Researcher: The target is a Phd/YefM family antitoxin from a type II toxin-antitoxin system, possibly just one domain of it. Its sequence is: MKITQTRVKQYNSTYKTVISVDGIPICITRSNKRASDIVSYLSGYEVEINDGKLKKQLDKIRVGK

The starting nanobody, numbered sequentially rather than by an antibody scheme, is: QVQLVQSGGGLVQAGGSLRLSCAASVRLSDILDMGWYRQAPGKQRELVADIYLFGGTDYADSGKGRFTISRDNAKNTVYLQMNRLKPEDTAVYYCHALPISNMEEYAWGQGTQVTVSS

The two are predicted to dock like this:
Amino acid sequence: MKITQTRVKQYNSTYKTVISVDGIPICITRSNKRASDIVSYLSGYEVEINDGKLKKQLDKIRVGK
Amino acid sequence: QVQLVQSGGGLVQAGGSLRLSCAASVRLSDILDMGWYRQAPGKQRELVADIYLFGGTDYADSGKGRFTISRDNAKNTVYLQMNRLKPEDTAVYYCHALPISNMEEYAWGQGTQVTVSS
């Protein structure tokens, strides 16, 4: 499973980060910390995801857990 | 090319409410990020609210506590409920969306006028 991060410029010249799995975009966030946590969680690390809907979707993507 | 069709604006007295709608030409599951910006005369277009594919939201401080963004996947539509409107909320409101098919550029709706009279 290949996890990638891509920056997307906003109208107000700030950025959001798109997280992709195997080239397929799965979520977007404006928080660098949240992006890092999502990548770590998808990679199998014990990271807390405080958004239940997001966590359910990340669990579906599955990384050997 | 994602099309966004807006509705629900208009004239309302201060203290009133409006619900804006933004219908997408694709399924909301194919859109990473959807929401509204607004632009008052002589001002720059500013964020109002965003909703994300898996249910997270962001709100600008100017509408926090008064505005609620939500989605209806069956109708491919996102809603902005605006309560306790103030004259300062008078602006053109633009829906925007970032589709999975083209992450280089947001799609924009046509704009809808919201006018709040005192």

How does it sit?

Modeller: Every structure and binding outcome here is computed, not measured. The binder's L32, I100 and M103 lie on a hydrophobic patch formed by the target's V18, P25, C27 and I28. Binder D33 and D50 form salt bridges with target K16, and binder D58 forms one with target R30. In CDR2, F54 reaches toward a target helix, while the framework's Y37, R45 and W108 gather around target Y11.

Researcher: The first mutant is G56L, in CDR2, where the glycine only grazes target D51. What happens?

Modeller: Predicted affinity is essentially unchanged, so the starting design stays. The leucine rests against target R34 and D51, and binder L53 meets target I26, but F54 loses target L54. These gains and losses may cancel.

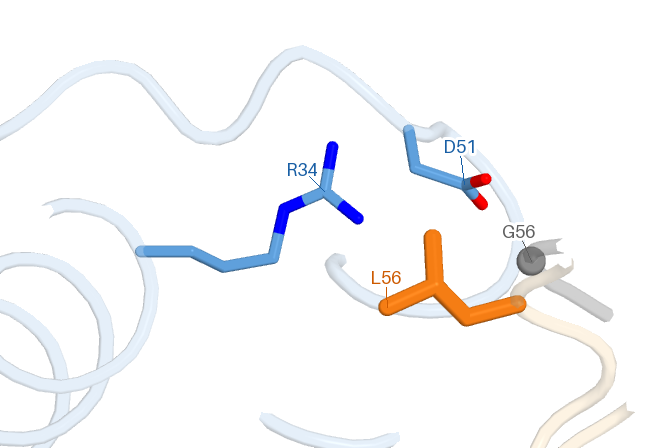
G56L beside target R34 and D51, with the old side chain gray, the new one orange and target residues blue. Each close-up shows one of several predicted models, with close polar atoms joined by dashes; the text counts only contacts that most of the models share.

Researcher: What about G56L together with F54L? The phenylalanine lies against target I26, L54 and Q57.

Modeller: The calculation has no real preference, and neither replacement is kept. The leucine at 54 exchanges target I26 for C27, the one at 56 touches target R34 and L54, and binder L53 picks up I26. The contacts seem rearranged rather than improved.

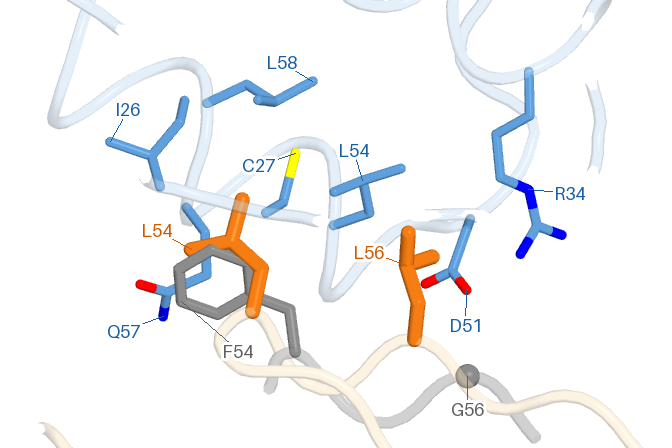
F54L and G56L near target I26, C27, R34, D51, L54 and Q57.

Researcher: In CDR3, Y106 rests on target Q10 and hydrogen-bonds to it. How does Y106M fare?

Modeller: It is predicted to bind worse. Methionine still touches Q10 but makes no hydrogen bond, and binder Y52 no longer leans on target K16. Either loss could contribute, though one mutant cannot show that tyrosine is required.

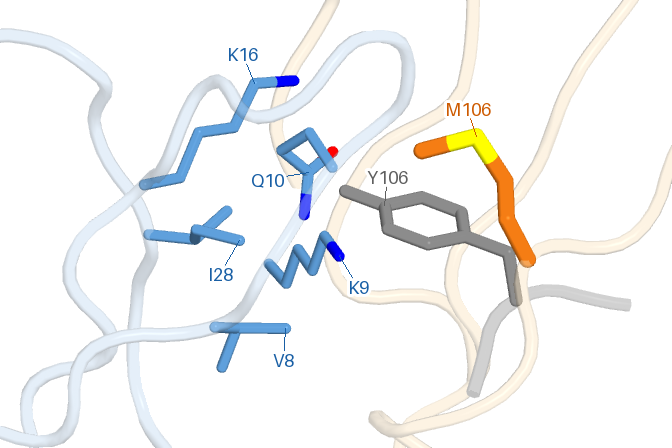
Y106M with target V8, Q10 and K16.

Researcher: Y52, in CDR2, hydrogen-bonds to target K16 and lies against K16 and I28. What does Y52E do?

Modeller: It leaves predicted binding about level and is not adopted. The glutamate merely brushes I28. The tyrosine's contacts appear dispensable, perhaps because two binder aspartates already pair with K16.

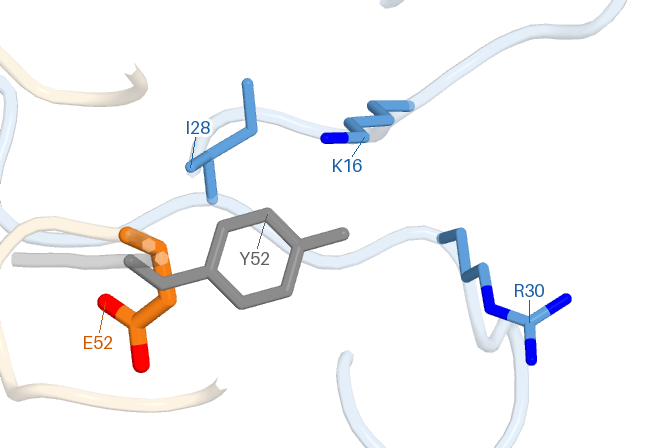
Y52E with target K16, I28 and R30.

Researcher: Suppose Y52E comes with D33L. That CDR1 aspartate has the salt bridge to target K16 and also touches I28.

Modeller: The pair is expected to reduce affinity. L33 touches both residues but cannot pair with the lysine's charge. New salt bridges link binder E52 to target R34 and binder D58 to K16, while binder L98 leaves target V8. Since Y52E alone is neutral, the lost aspartate is the likely cause.

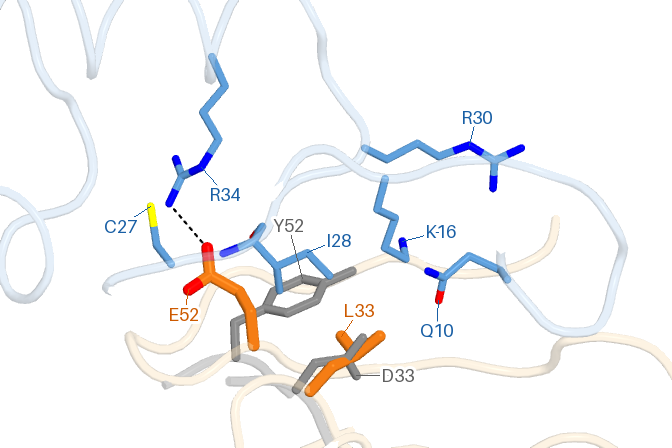
D33L and Y52E with target K16, I28, R30 and R34.

Researcher: And D33S alone, putting a small polar side chain where the aspartate meets K16?

Modeller: That is strongly disfavored by the calculation. No reliable bound arrangement emerges, so there are no new contacts to describe. With both serine and leucine faring poorly, the negative charge is probably what matters.

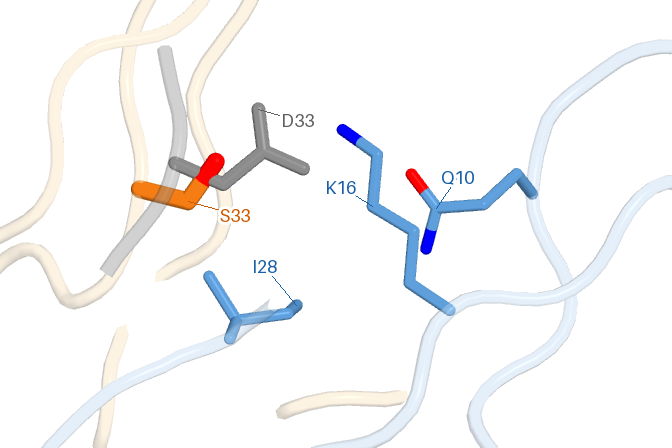
The D33S site with target Q10, K16 and I28.

Researcher: Next is D58F with Y106A. D58, in CDR2, lies against target R30 and pairs with its charge, and Y106 holds target Q10.

Modeller: This mutant is a far poorer predicted binder, with no dependable placement on the target. It removes polar partners for two target residues at once, but I cannot divide the blame between the replacements.

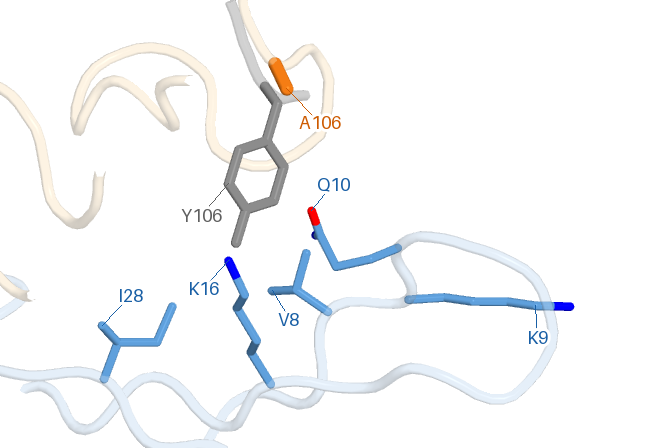
The Y106A site in the double mutant, with target V8, Q10 and K16.

Researcher: How about L32F with D58Q? L32, in CDR1, covers target V18, P25, C27 and I28, and D58 is the partner of R30.

Modeller: Together they are predicted to weaken binding greatly, and the model cannot settle on a complex. Phenylalanine may be too bulky for that patch, and glutamine lacks the charge to pair with R30. Neither effect is isolated.

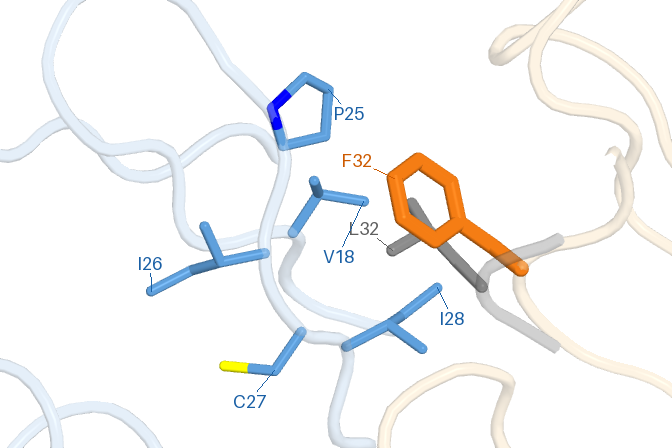
The L32F site in the double mutant, with target V18, P25, C27 and I28.

Researcher: Then take Y52A with D58W, replacing the tyrosine on target K16 and I28 and the aspartate on R30.

Modeller: Predicted binding is much the same, so the starting design remains the best design so far. Alanine hardly reaches I28, while tryptophan lies against R30, as aromatic rings often do with arginine. That salt bridge therefore looks replaceable, at least in this combination.

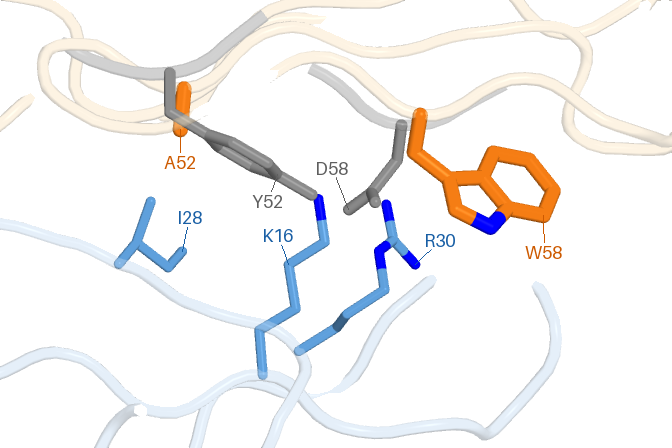
Y52A and D58W with target K16, I28 and R30.

Researcher: Now Y52E is paired with I100L. The tyrosine contacts target K16 and I28, and the CDR3 isoleucine sits on target P25.

Modeller: This is expected to enhance affinity, and both replacements carry forward. L100 still sits on P25, and E52 only skims target I26, C27 and I28. Y52E alone is neutral, which points to the leucine or the combination, but the contacts offer no clear explanation.

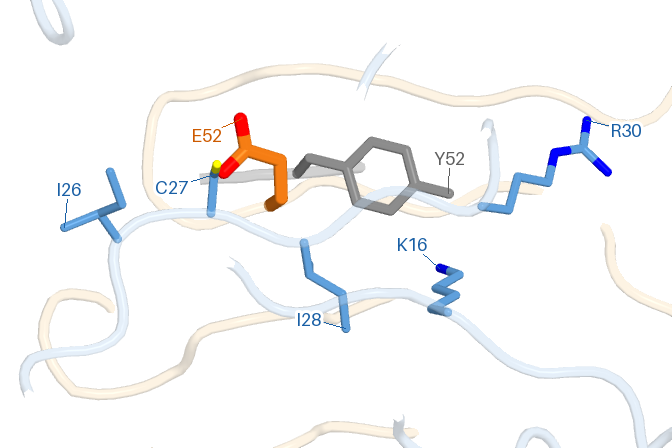
Y52E in the double mutant, with target K16, I26, C27 and I28.

Researcher: On that background, what does L98I do? This CDR3 leucine touches target V8.

Modeller: It is predicted to bind much worse. Isoleucine leaves V8 and makes only glancing contact with target Q10 and I28, although binder L47 gains target R30. Branching closer to the backbone may disturb how the loop sits, but that is a guess.

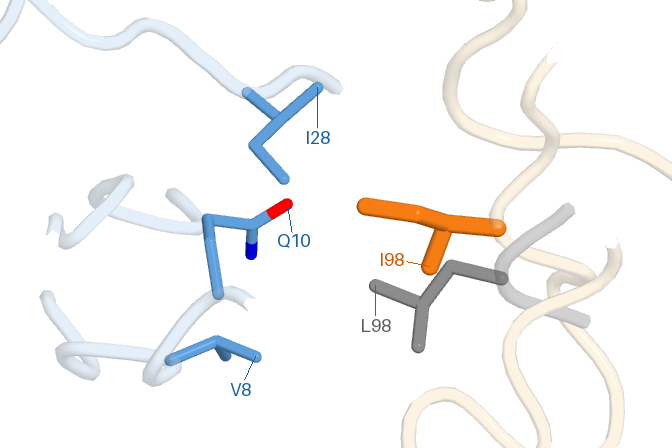
L98I with target V8, Q10 and I28.

Researcher: What of D33L with S101E? D33 pairs with target K16, while S101, in CDR3, has no lasting contact with the target.

Modeller: The calculation disfavors it heavily and finds no trustworthy binding geometry. S101E may contribute, but the result fits the other mutants that take the charge away from position 33.

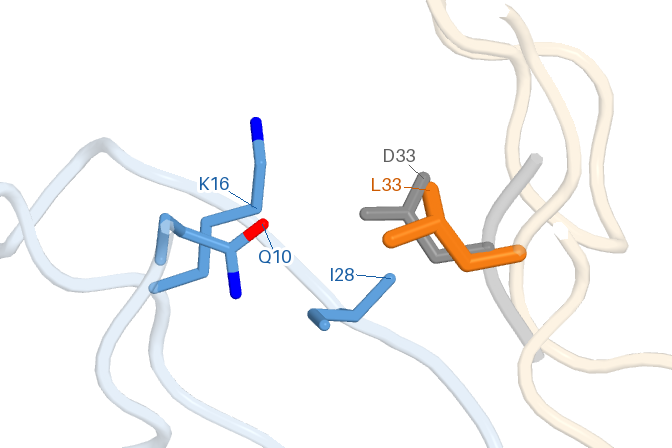
The D33L site in the double mutant, with target Q10, K16 and I28.

Researcher: Consider F54L without G56L. In the best design so far, F54 touches target I26 and Q57.

Modeller: This one is a better predicted binder and is kept. The leucine retains both contacts and adds target C27, plus L54, L58 and I61 on the target's helix. Binder L47, E52 and L53 also gain contacts, while L98 leaves target V8 and M103 leaves V18. Leucine probably fits between strand and helix more snugly than a flat ring. Its earlier neutral result came with G56L and another background, so context seems to count.

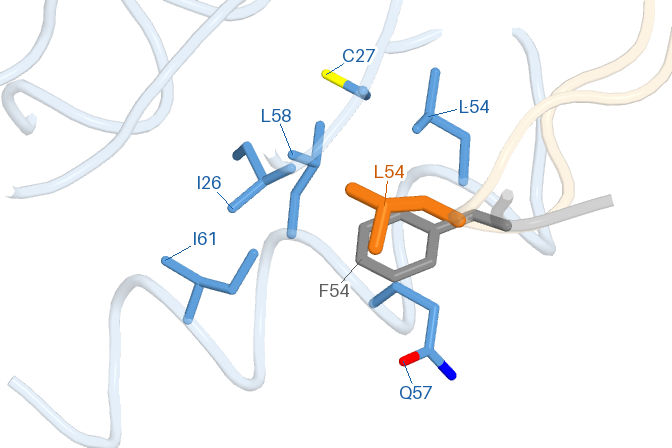
F54L with target I26, C27, L54, Q57, L58 and I61.

Researcher: Next come L54N and M103R. Binder L54 occupies that space between strand and helix, and M103, in CDR3, rests on target P25.

Modeller: They are expected to reduce affinity sharply. Asparagine hydrogen-bonds to target Q57 and the backbone of I26, but the hydrophobic packing disappears. Arginine still touches P25. Binder T57 also loses its backbone hydrogen bonds to target R34 and D51. A polar group probably suits this greasy site poorly, though the arginine may share responsibility.

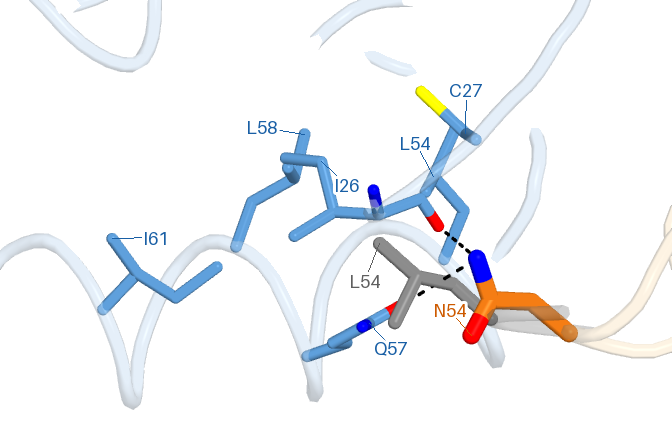
L54N in the double mutant, with target I26, L54, Q57 and L58.

Researcher: What about E52Y with T57P, both in CDR2? E52 now touches target C27, and T57 makes those backbone bonds to R34 and D51.

Modeller: The mutant is predicted to bind worse, so the F54L design stands. Tyrosine returns to target I28, and proline makes no stable contact. Binder G55 and G56 form new backbone bonds, but binder L54 slips off target L54 and L58. Proline has no backbone NH and restricts the loop, making it the likelier cause, though it is not tested alone.

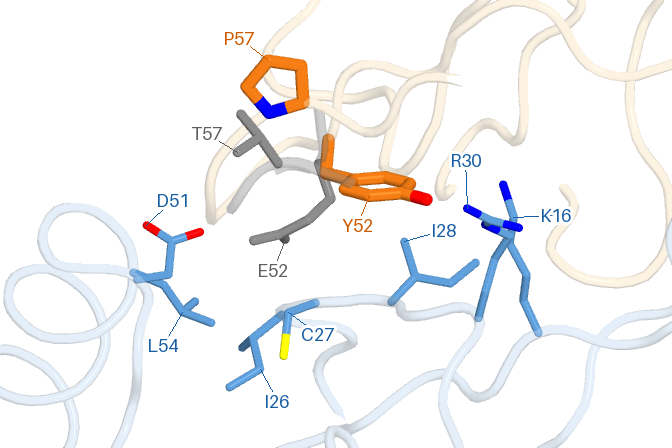
E52Y and T57P with target C27, I28, D51 and L54.

Researcher: And L32I with Y106L? Here L32 lies on target V18, C27 and I28, while Y106 rests on Q10 and hydrogen-bonds to both Q10 and K16.

Modeller: The combination is predicted to strengthen binding, and both replacements are kept. I32 touches the same three residues, whereas L106 only grazes target Q10 and Y11. The contacts do not explain the gain, and neither replacement can be credited alone. Despite the Y106M result, the tyrosine's hydrogen bonds appear unnecessary in this setting.

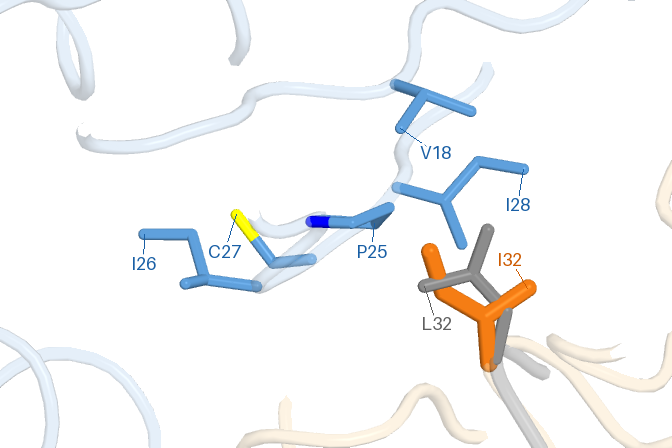
L32I in the double mutant, with target V18, P25, C27 and I28.

Researcher: Which design comes out best overall?

Modeller: That one, carrying L32I, Y52E, F54L, I100L and Y106L. It is predicted to bind far better than the start, with a confidently modelled interface. Its sequence is: QVQLVQSGGGLVQAGGSLRLSCAASVRLSDIIDMGWYRQAPGKQRELVADIELLGGTDYADSGKGRFTISRDNAKNTVYLQMNRLKPEDTAVYYCHALPLSNMEELAWGQGTQVTVSS

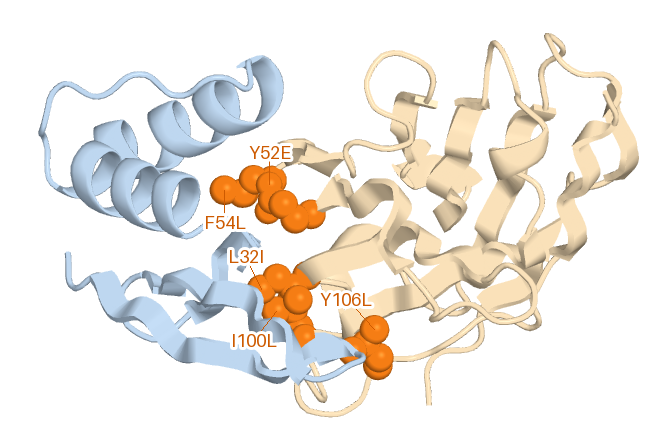
The final complex, with the target pale blue, the binder pale orange and side chains that differ from the start as orange spheres.

Researcher: So what does this target want from a binder?

Modeller: The predictions favor aliphatic side chains on its hydrophobic surface, with negative charge facing its K16. That means binder L54 between target I26 and the helix, I32 over target V18, C27 and I28, and L100 and M103 on target P25. Binder D33 appears crucial for K16, with D50 alongside. The favored design also keeps D58 on target R30, the T57 backbone bonds to target R34 and D51, and framework contacts around target Y11.

Binder position 52 tolerates varied side chains, 58 can take tryptophan alongside Y52A, and 106 depends on context. The predictions argue against removing the charge at 33 or putting isoleucine at 98. On the weaker evidence of double mutants, they also discourage a polar residue at 54, proline at 57 and a bulky ring at 32.